# A nanobody against cellular retinoic acid-binding protein 1

The nanobody covers a surface of cellular retinoic acid-binding protein 1, from Parachela, where a largely hydrophobic helical patch adjoins loops and more polar strands. Every structure and binding effect described here is computed, and however reasonable it looks, none has been measured.

Target: MADITGTYKLTSSEHFDDYLKAVGVNFILRKLATTVESATVEITKNGEEYTIKTTTAVKSAEIKFKLGEPFTEHTMDGRDVETTFTLEGNLLKQVQHDIKGGFDSFSDREFNGDELITTMRCKDAVAVRKYKKE

Starting binder: QVQLVESGGGLVQAGGSLRLSCAASGSDFDINFRGWYRQAPGKQRELVAAIALKDKTGYADSVKGRFTLSRDNAKNTVYLQMNSLKPEDTAVYYCNVMTFDDYWGQGTQVTVSS

The two are predicted to dock like this:
Amino acid sequence: MADITGTYKLTSSEHFDDYLKAVGVNFILRKLATTVESATVEITKNGEEYTIKTTTAVKSAEIKFKLGEPFTEHTMDGRDVETTFTLEGNLLKQVQHDIKGGFDSFSDREFNGDELITTMRCKDAVAVRKYKKE
Amino acid sequence: QVQLVESGGGLVQAGGSLRLSCAASGSDFDINFRGWYRQAPGKQRELVAAIALKDKTGYADSVKGRFTLSRDNAKNTVYLQMNSLKPEDTAVYYCNVMTFDDYWGQGTQVTVSS
Repeated sequence: MADITGTYKLTSSEHFDDYLKAVGVNFILRKLATTVESATVEITKNGEEYTIKTTTAVKSAEIKFKLGEPFTEHTMDGRDVETTFTLEGNLLKQVQHDIKGGFDSFSDREFNGDELITTMRCKDAVAVRKYKKE
Repeated sequence: QVQLVESGGGLVQAGGSLRLSCAASGSDFDINFRGWYRQAPGKQRELVAAIALKDKTGYADSVKGRFTLSRDNAKNTVYLQMNSLKPEDTAVYYCNVMTFDDYWGQGTQVTVSS
């Protein structure tokens, strides 16, 4: 099982506004989020439980999960979804399912040494955000 | 663990001004990102203004140029200065700490008469 723990800092971001629009983020919040493109992702593990803490210029959030176990996530964009994480080699996959029958969203995180590539998908939007491990 | 108290609402004639305050108290980790929402009768709650780190601000088009956000970090208070008020600005205004838990105050009524 790949060791995904560490602290990762954002180094590039492409099409993030498109993704935020697709998930329904208000224009004001999108402007704030994309004007100061700063993010830190901290991943820790305690037993079988992972913690991902994301800190941006706009907002911070913390989620805790076990692989393969669905949980209710209040997303940074303000949705309540049923989320499942799976780890396939060095690829951490996150599926966010709207239990009210709306749209789904996906985040795939590929851990390659000191590089993290996150691909975020919703509807036709695909955002790619890259991070460097500290 | 976070308490939000909105104040400063009231009745004002069109063209007038009001200053809303949102005081935050309690121990928390992210009170620097706050937004003002409003909810008019029969409408959904809408975001009208937000302030983030380094005092970056954003406004809805309907209030841009008339409303101004500011912050007093010593008092953990965010202010919304509302100028050139219009009857369509009539609503309950809610302050929000935009963290994972979405903390809300009780709201403050703003009524703008024609």

Numbering runs sequentially along each chain, without an antibody scheme. Each variant changes the binder and is compared with the reference, the best design so far.

## F29->Y + D30->A

Problem: What happens when CDR1 gains a hydroxyl and loses a negative charge?

Solution: The ranking hardly moves, and the starting design remains the reference. Neither position holds a steady target contact before or after, which may explain the indifference. Binder M98 shifts from target L29 to K59.

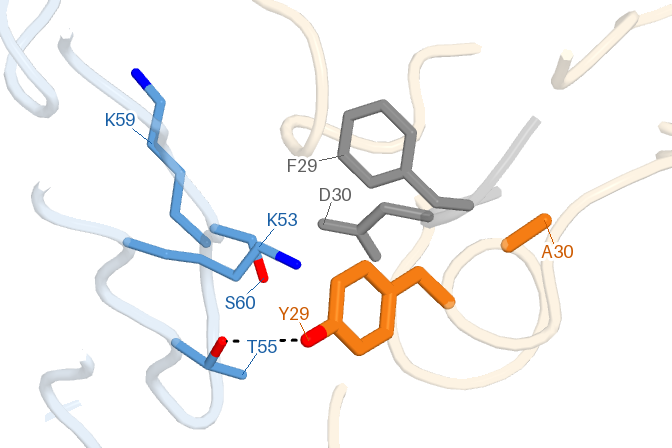
F29->Y + D30->A near target K53, T55, K59 and S60, with old side chains gray, new ones orange and target residues blue. Dashes in these pictures mark polar contacts in a single prediction; some don't hold up in repeat predictions, and the text doesn't count them.

## A50->I

Problem: Does a larger hydrophobic side chain suit this CDR2 position?

Solution: A50->I is predicted to impair binding and is dropped. Alanine grazes target I28, L29 and L32, whereas the variant has no reliable pose. Isoleucine may be too bulky beside the helix.

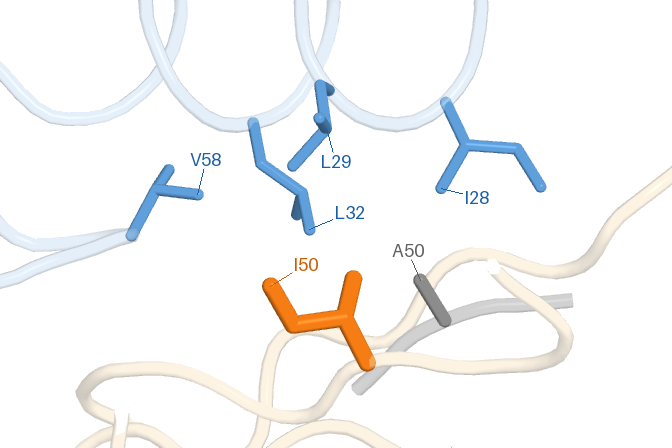
A50->I beside target I28, L29, L32 and V58.

## G58->P + D102->T

Problem: How does proline in CDR2 fare alongside threonine in CDR3?

Solution: The pair ranks lower and is discarded. Binder G58 brushes target I28 and L32, while binder D102 has no stable contact. The variant cannot be placed confidently. Proline might restrict a backbone that needs glycine's freedom, but neither change is isolated.

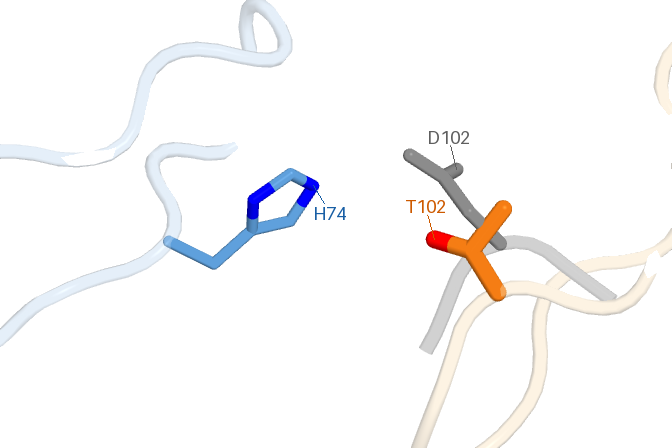
D102->T, laid onto the reference pose, near target H74.

## L53->R + F100->N

Problem: What if hydrophobic residues in CDR2 and CDR3 both turn polar?

Solution: The calculation favors this variant, which becomes the reference. Binder R53 keeps leucine's packing and backbone hydrogen bond with target A57. Where F100 only skims target K59, N100 rests against target A61 and hydrogen-bonds to the E62 backbone. An amide suits exposed strand backbone, although either change could supply the gain.

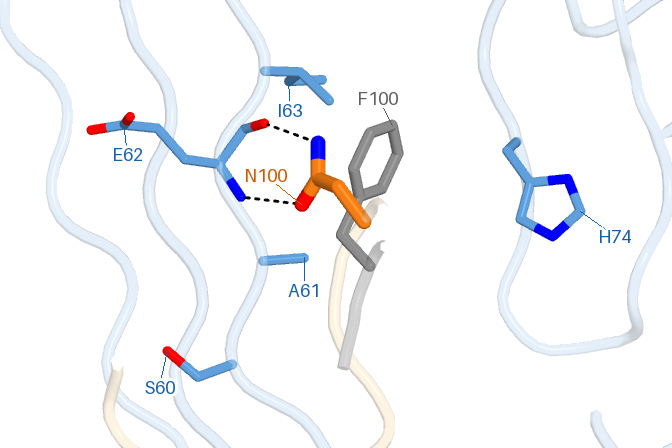
F100->N beside target S60, A61 and E62.

## F33->E + T57->Y

Problem: What follows from an acid in CDR1 and an aromatic ring in CDR2?

Solution: The variant ranks far lower and is rejected. Binder F33 lies against target L29 and V58, and binder T57 grazes target L32; afterward, no dependable pose emerges. Burying a charge among hydrophobic residues is probably costly, though tyrosine may contribute.

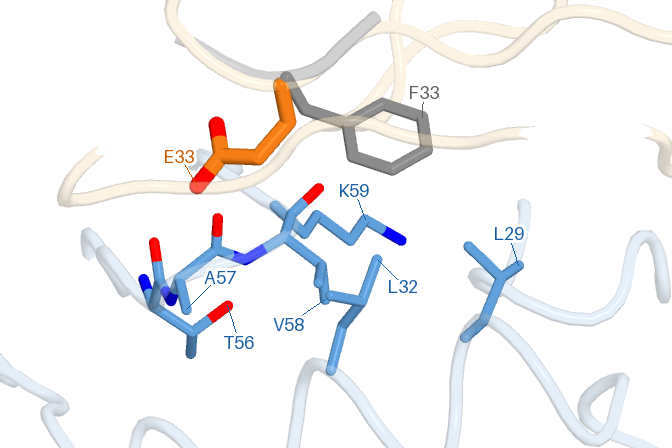
F33->E, overlaid on the reference pose, near target L29, V58 and K59.

## K56->R + T57->I

Problem: How do arginine and isoleucine fare as neighbors in CDR2?

Solution: They are strongly disfavored, so the reference stands. Binder K56 packs against target V36, and T57 lightly contacts target L32. The variant's placement is uncertain, and the contacts do not explain so large a drop.

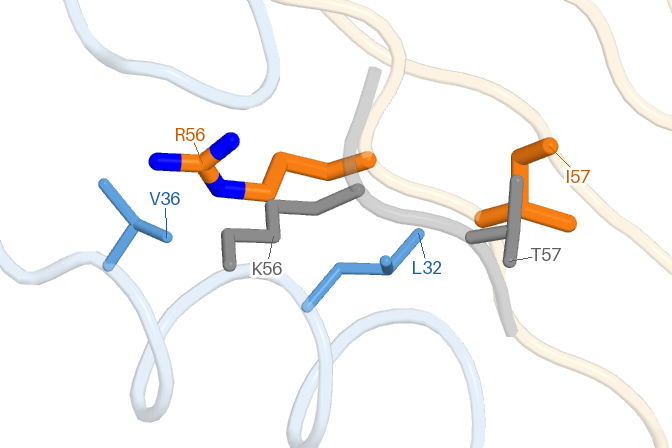
K56->R + T57->I beside target L32 and V36.

## D30->R + A52->V

Problem: What comes of reversing a CDR1 charge while enlarging a CDR2 alanine?

Solution: These changes are predicted to impair binding severely, and neither is kept. Binder D30 skims target T55 and S60, while A52 sits against target L32. Valine could crowd that spot, but without a credible pose or separate variants, the cause stays open.

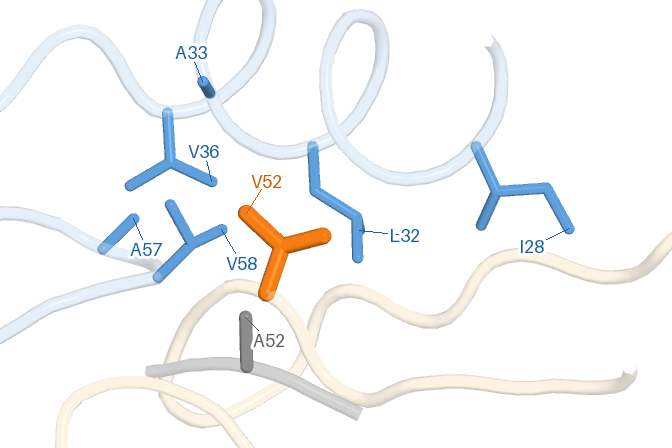
A52->V, laid onto the reference pose, near target L32, V36 and V58.

## R53->P + K56->R

Problem: What if CDR2 trades one arginine for proline and gains another nearby?

Solution: The ranking falls steeply, leaving the reference in place. Binder R53 shares a backbone hydrogen bond with target A57, and K56 meets target V36. The variant has no trustworthy pose. Proline lacks a backbone NH and may distort the loop, though its effect is not isolated.

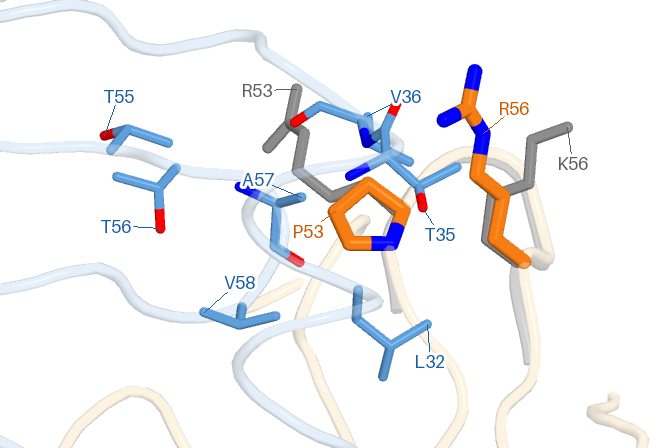
R53->P + K56->R, overlaid on the reference pose, near target L32, V36 and A57.

## K54->G

Problem: Does removing this CDR2 side chain matter?

Solution: Predicted binding is essentially unchanged, and lysine stays. Neither residue steadily engages the target. Elsewhere, binder D102 loses its hydrogen bond to target H74 without evident cost.

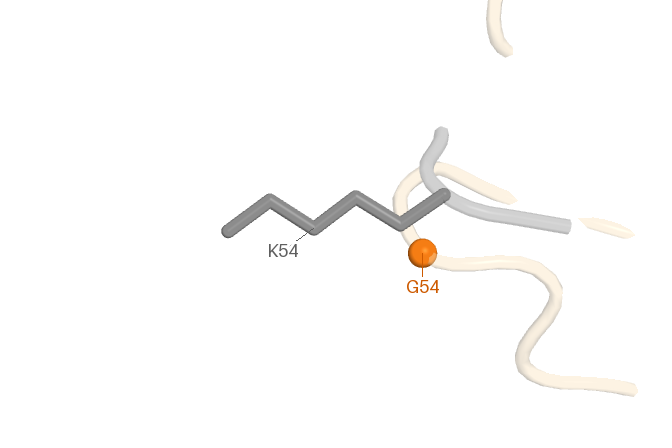
K54->G, with no target residue close enough to draw.

## T57->N

Problem: How does a swap between small polar residues play out in CDR2?

Solution: The calculation strongly disfavors T57->N, and it is set aside. Threonine only brushes target L32, yet the variant cannot be positioned reliably. That faint contact does not explain the result.

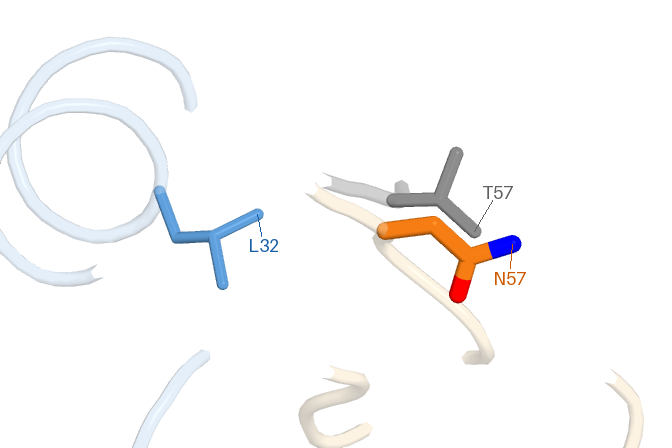
T57->N beside target L32.

## M98->W + D101->G

Problem: What do a large aromatic ring and a glycine do in CDR3?

Solution: Together they are predicted to improve binding, giving a new reference. Binder M98 contacts target L29, whereas W98 lies against target K59, T75 and M76 and hydrogen-bonds to the S60 backbone. Binder D101 has no steady partner; G101 grazes target H74.

Elsewhere, binder D30 gains a hydrogen bond to the target S60 backbone, and F33 reaches target K59. Binder A52, K56 and D102 lose their hold on target L32, V36 and H74, respectively. Tryptophan's broad ring plausibly anchors this arrangement, though glycine's flexibility may share the credit.

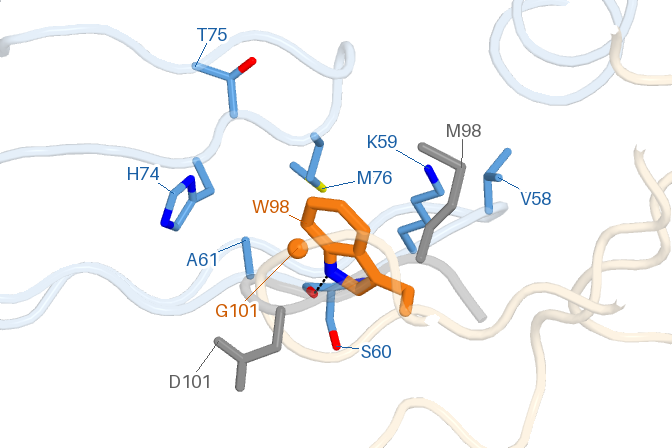
M98->W + D101->G near target K59, S60, H74, T75 and M76.

## N100->D + D102->P

Problem: What if CDR3 gains one aspartate and exchanges another for proline?

Solution: This variant ranks lower and is not retained. Binder N100 hydrogen-bonds to the target E62 backbone, while D100 merely skims target A61 and E62. Proline loses D102's faint contact with target K59, and binder D30 loses its bond to target S60. Repulsion between aspartate and target E62 is one possible cause, loop stiffening another.

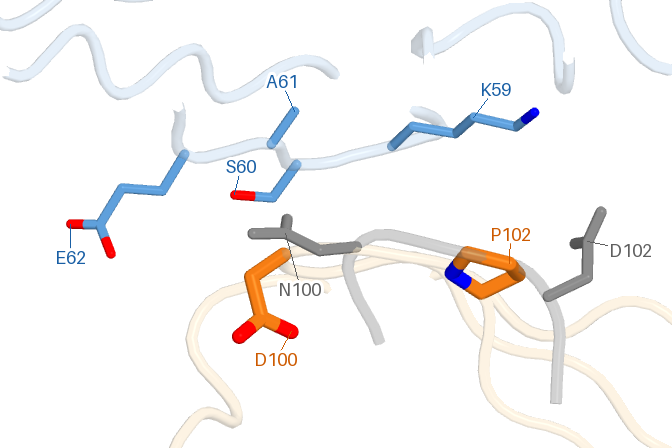
N100->D + D102->P near target K59, S60, A61 and E62.

## T57->I + N100->Y

Problem: How does isoleucine in CDR2 combine with tyrosine in CDR3?

Solution: The variant ranks about level, so the reference holds. Like threonine, I57 brushes target L32. Binder Y100 replaces asparagine's hydrogen bond with packing along target S60, A61 and E62. Binder D102 gains packing and a hydrogen bond with target H74, while D30 loses its bond to target S60. These exchanges may cancel.

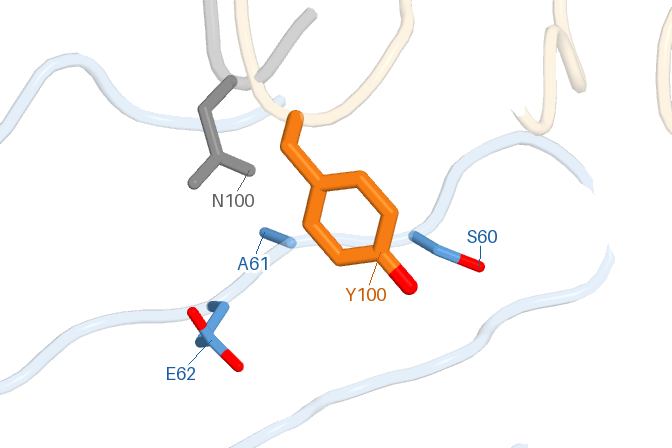
N100->Y beside target S60, A61 and E62.

## K56->R

Problem: What does this CDR2 change do alone, on the present reference?

Solution: K56->R ranks higher and is carried forward. Lysine only grazes target L32 and V36; arginine packs against both and hydrogen-bonds to the backbones of target L32 and A57. Its guanidinium group, with several donors, seems suited to bridging helix and loop.

Binder R53 gains packing with target V58 and K59 but loses its backbone bond to A57. Binder D102 regains its bond to target H74, and D30 loses its bond to target S60. The earlier losses with R56 may reflect its partner changes or the different CDR3.

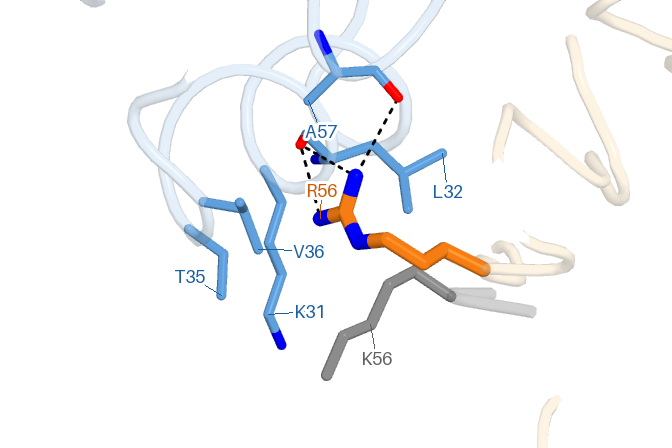
K56->R near target L32, V36 and A57.

## T57->N

Problem: How does asparagine fare in CDR2 now that its neighbor is arginine?

Solution: The calculation shows no real preference, and threonine remains. Both residues lightly touch target L32. Binder R53 trades packing with target A57 for a backbone hydrogen bond to V58. Since the same change ranks far lower on an earlier reference, its effect evidently depends on the surrounding sequence.

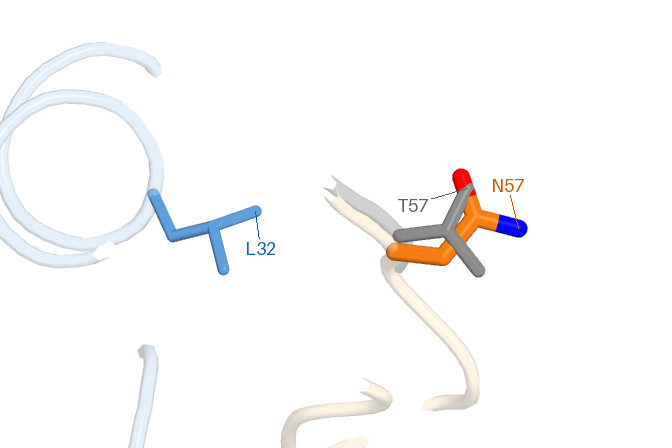
T57->N next to target L32.

## The final design

The best design carries L53->R + K56->R + M98->W + F100->N + D101->G. It ranks far higher than the start, and its interface is predicted with confidence.

Final binder: QVQLVESGGGLVQAGGSLRLSCAASGSDFDINFRGWYRQAPGKQRELVAAIARKDRTGYADSVKGRFTLSRDNAKNTVYLQMNSLKPEDTAVYYCNVWTNGDYWGQGTQVTVSS

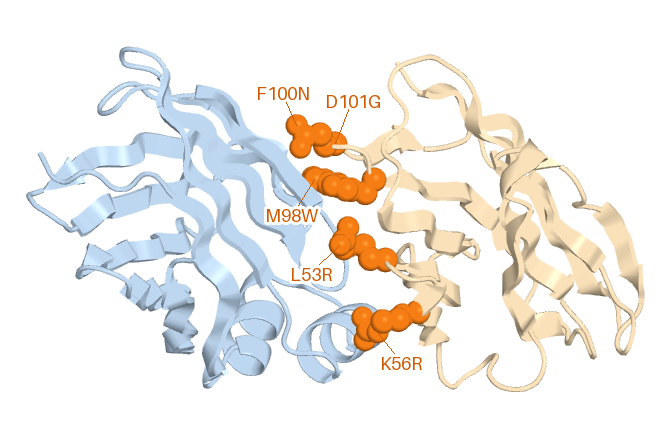
The final complex, with the target pale blue, the binder pale orange and side chains that differ from the start as orange spheres.

## What this target wants

The predictions favor hydrophobic cover for the helical patch and adjoining loop. Binder F33 meets target L29, V58 and K59, framework L47 covers target N26, I28 and L29, and binder A52 fits against target V58.

Around this core, they favor side chains that both pack and reach target backbone. Binder R53 bonds to target T56, R56 to target L32 and A57, N32 and the bulky W98 to target S60, and N100 to target E62. Binder D102 adds a hydrogen bond to target H74. Of the retained changes, only K56->R is tested alone.

The calculations discourage extra bulk at binder position 50. On the weaker evidence of paired changes, they also discourage acids at 33 and 100, valine at 52, and proline at 53, 58 or 102. Position 57 is best left as threonine, since no replacement brings a predicted gain.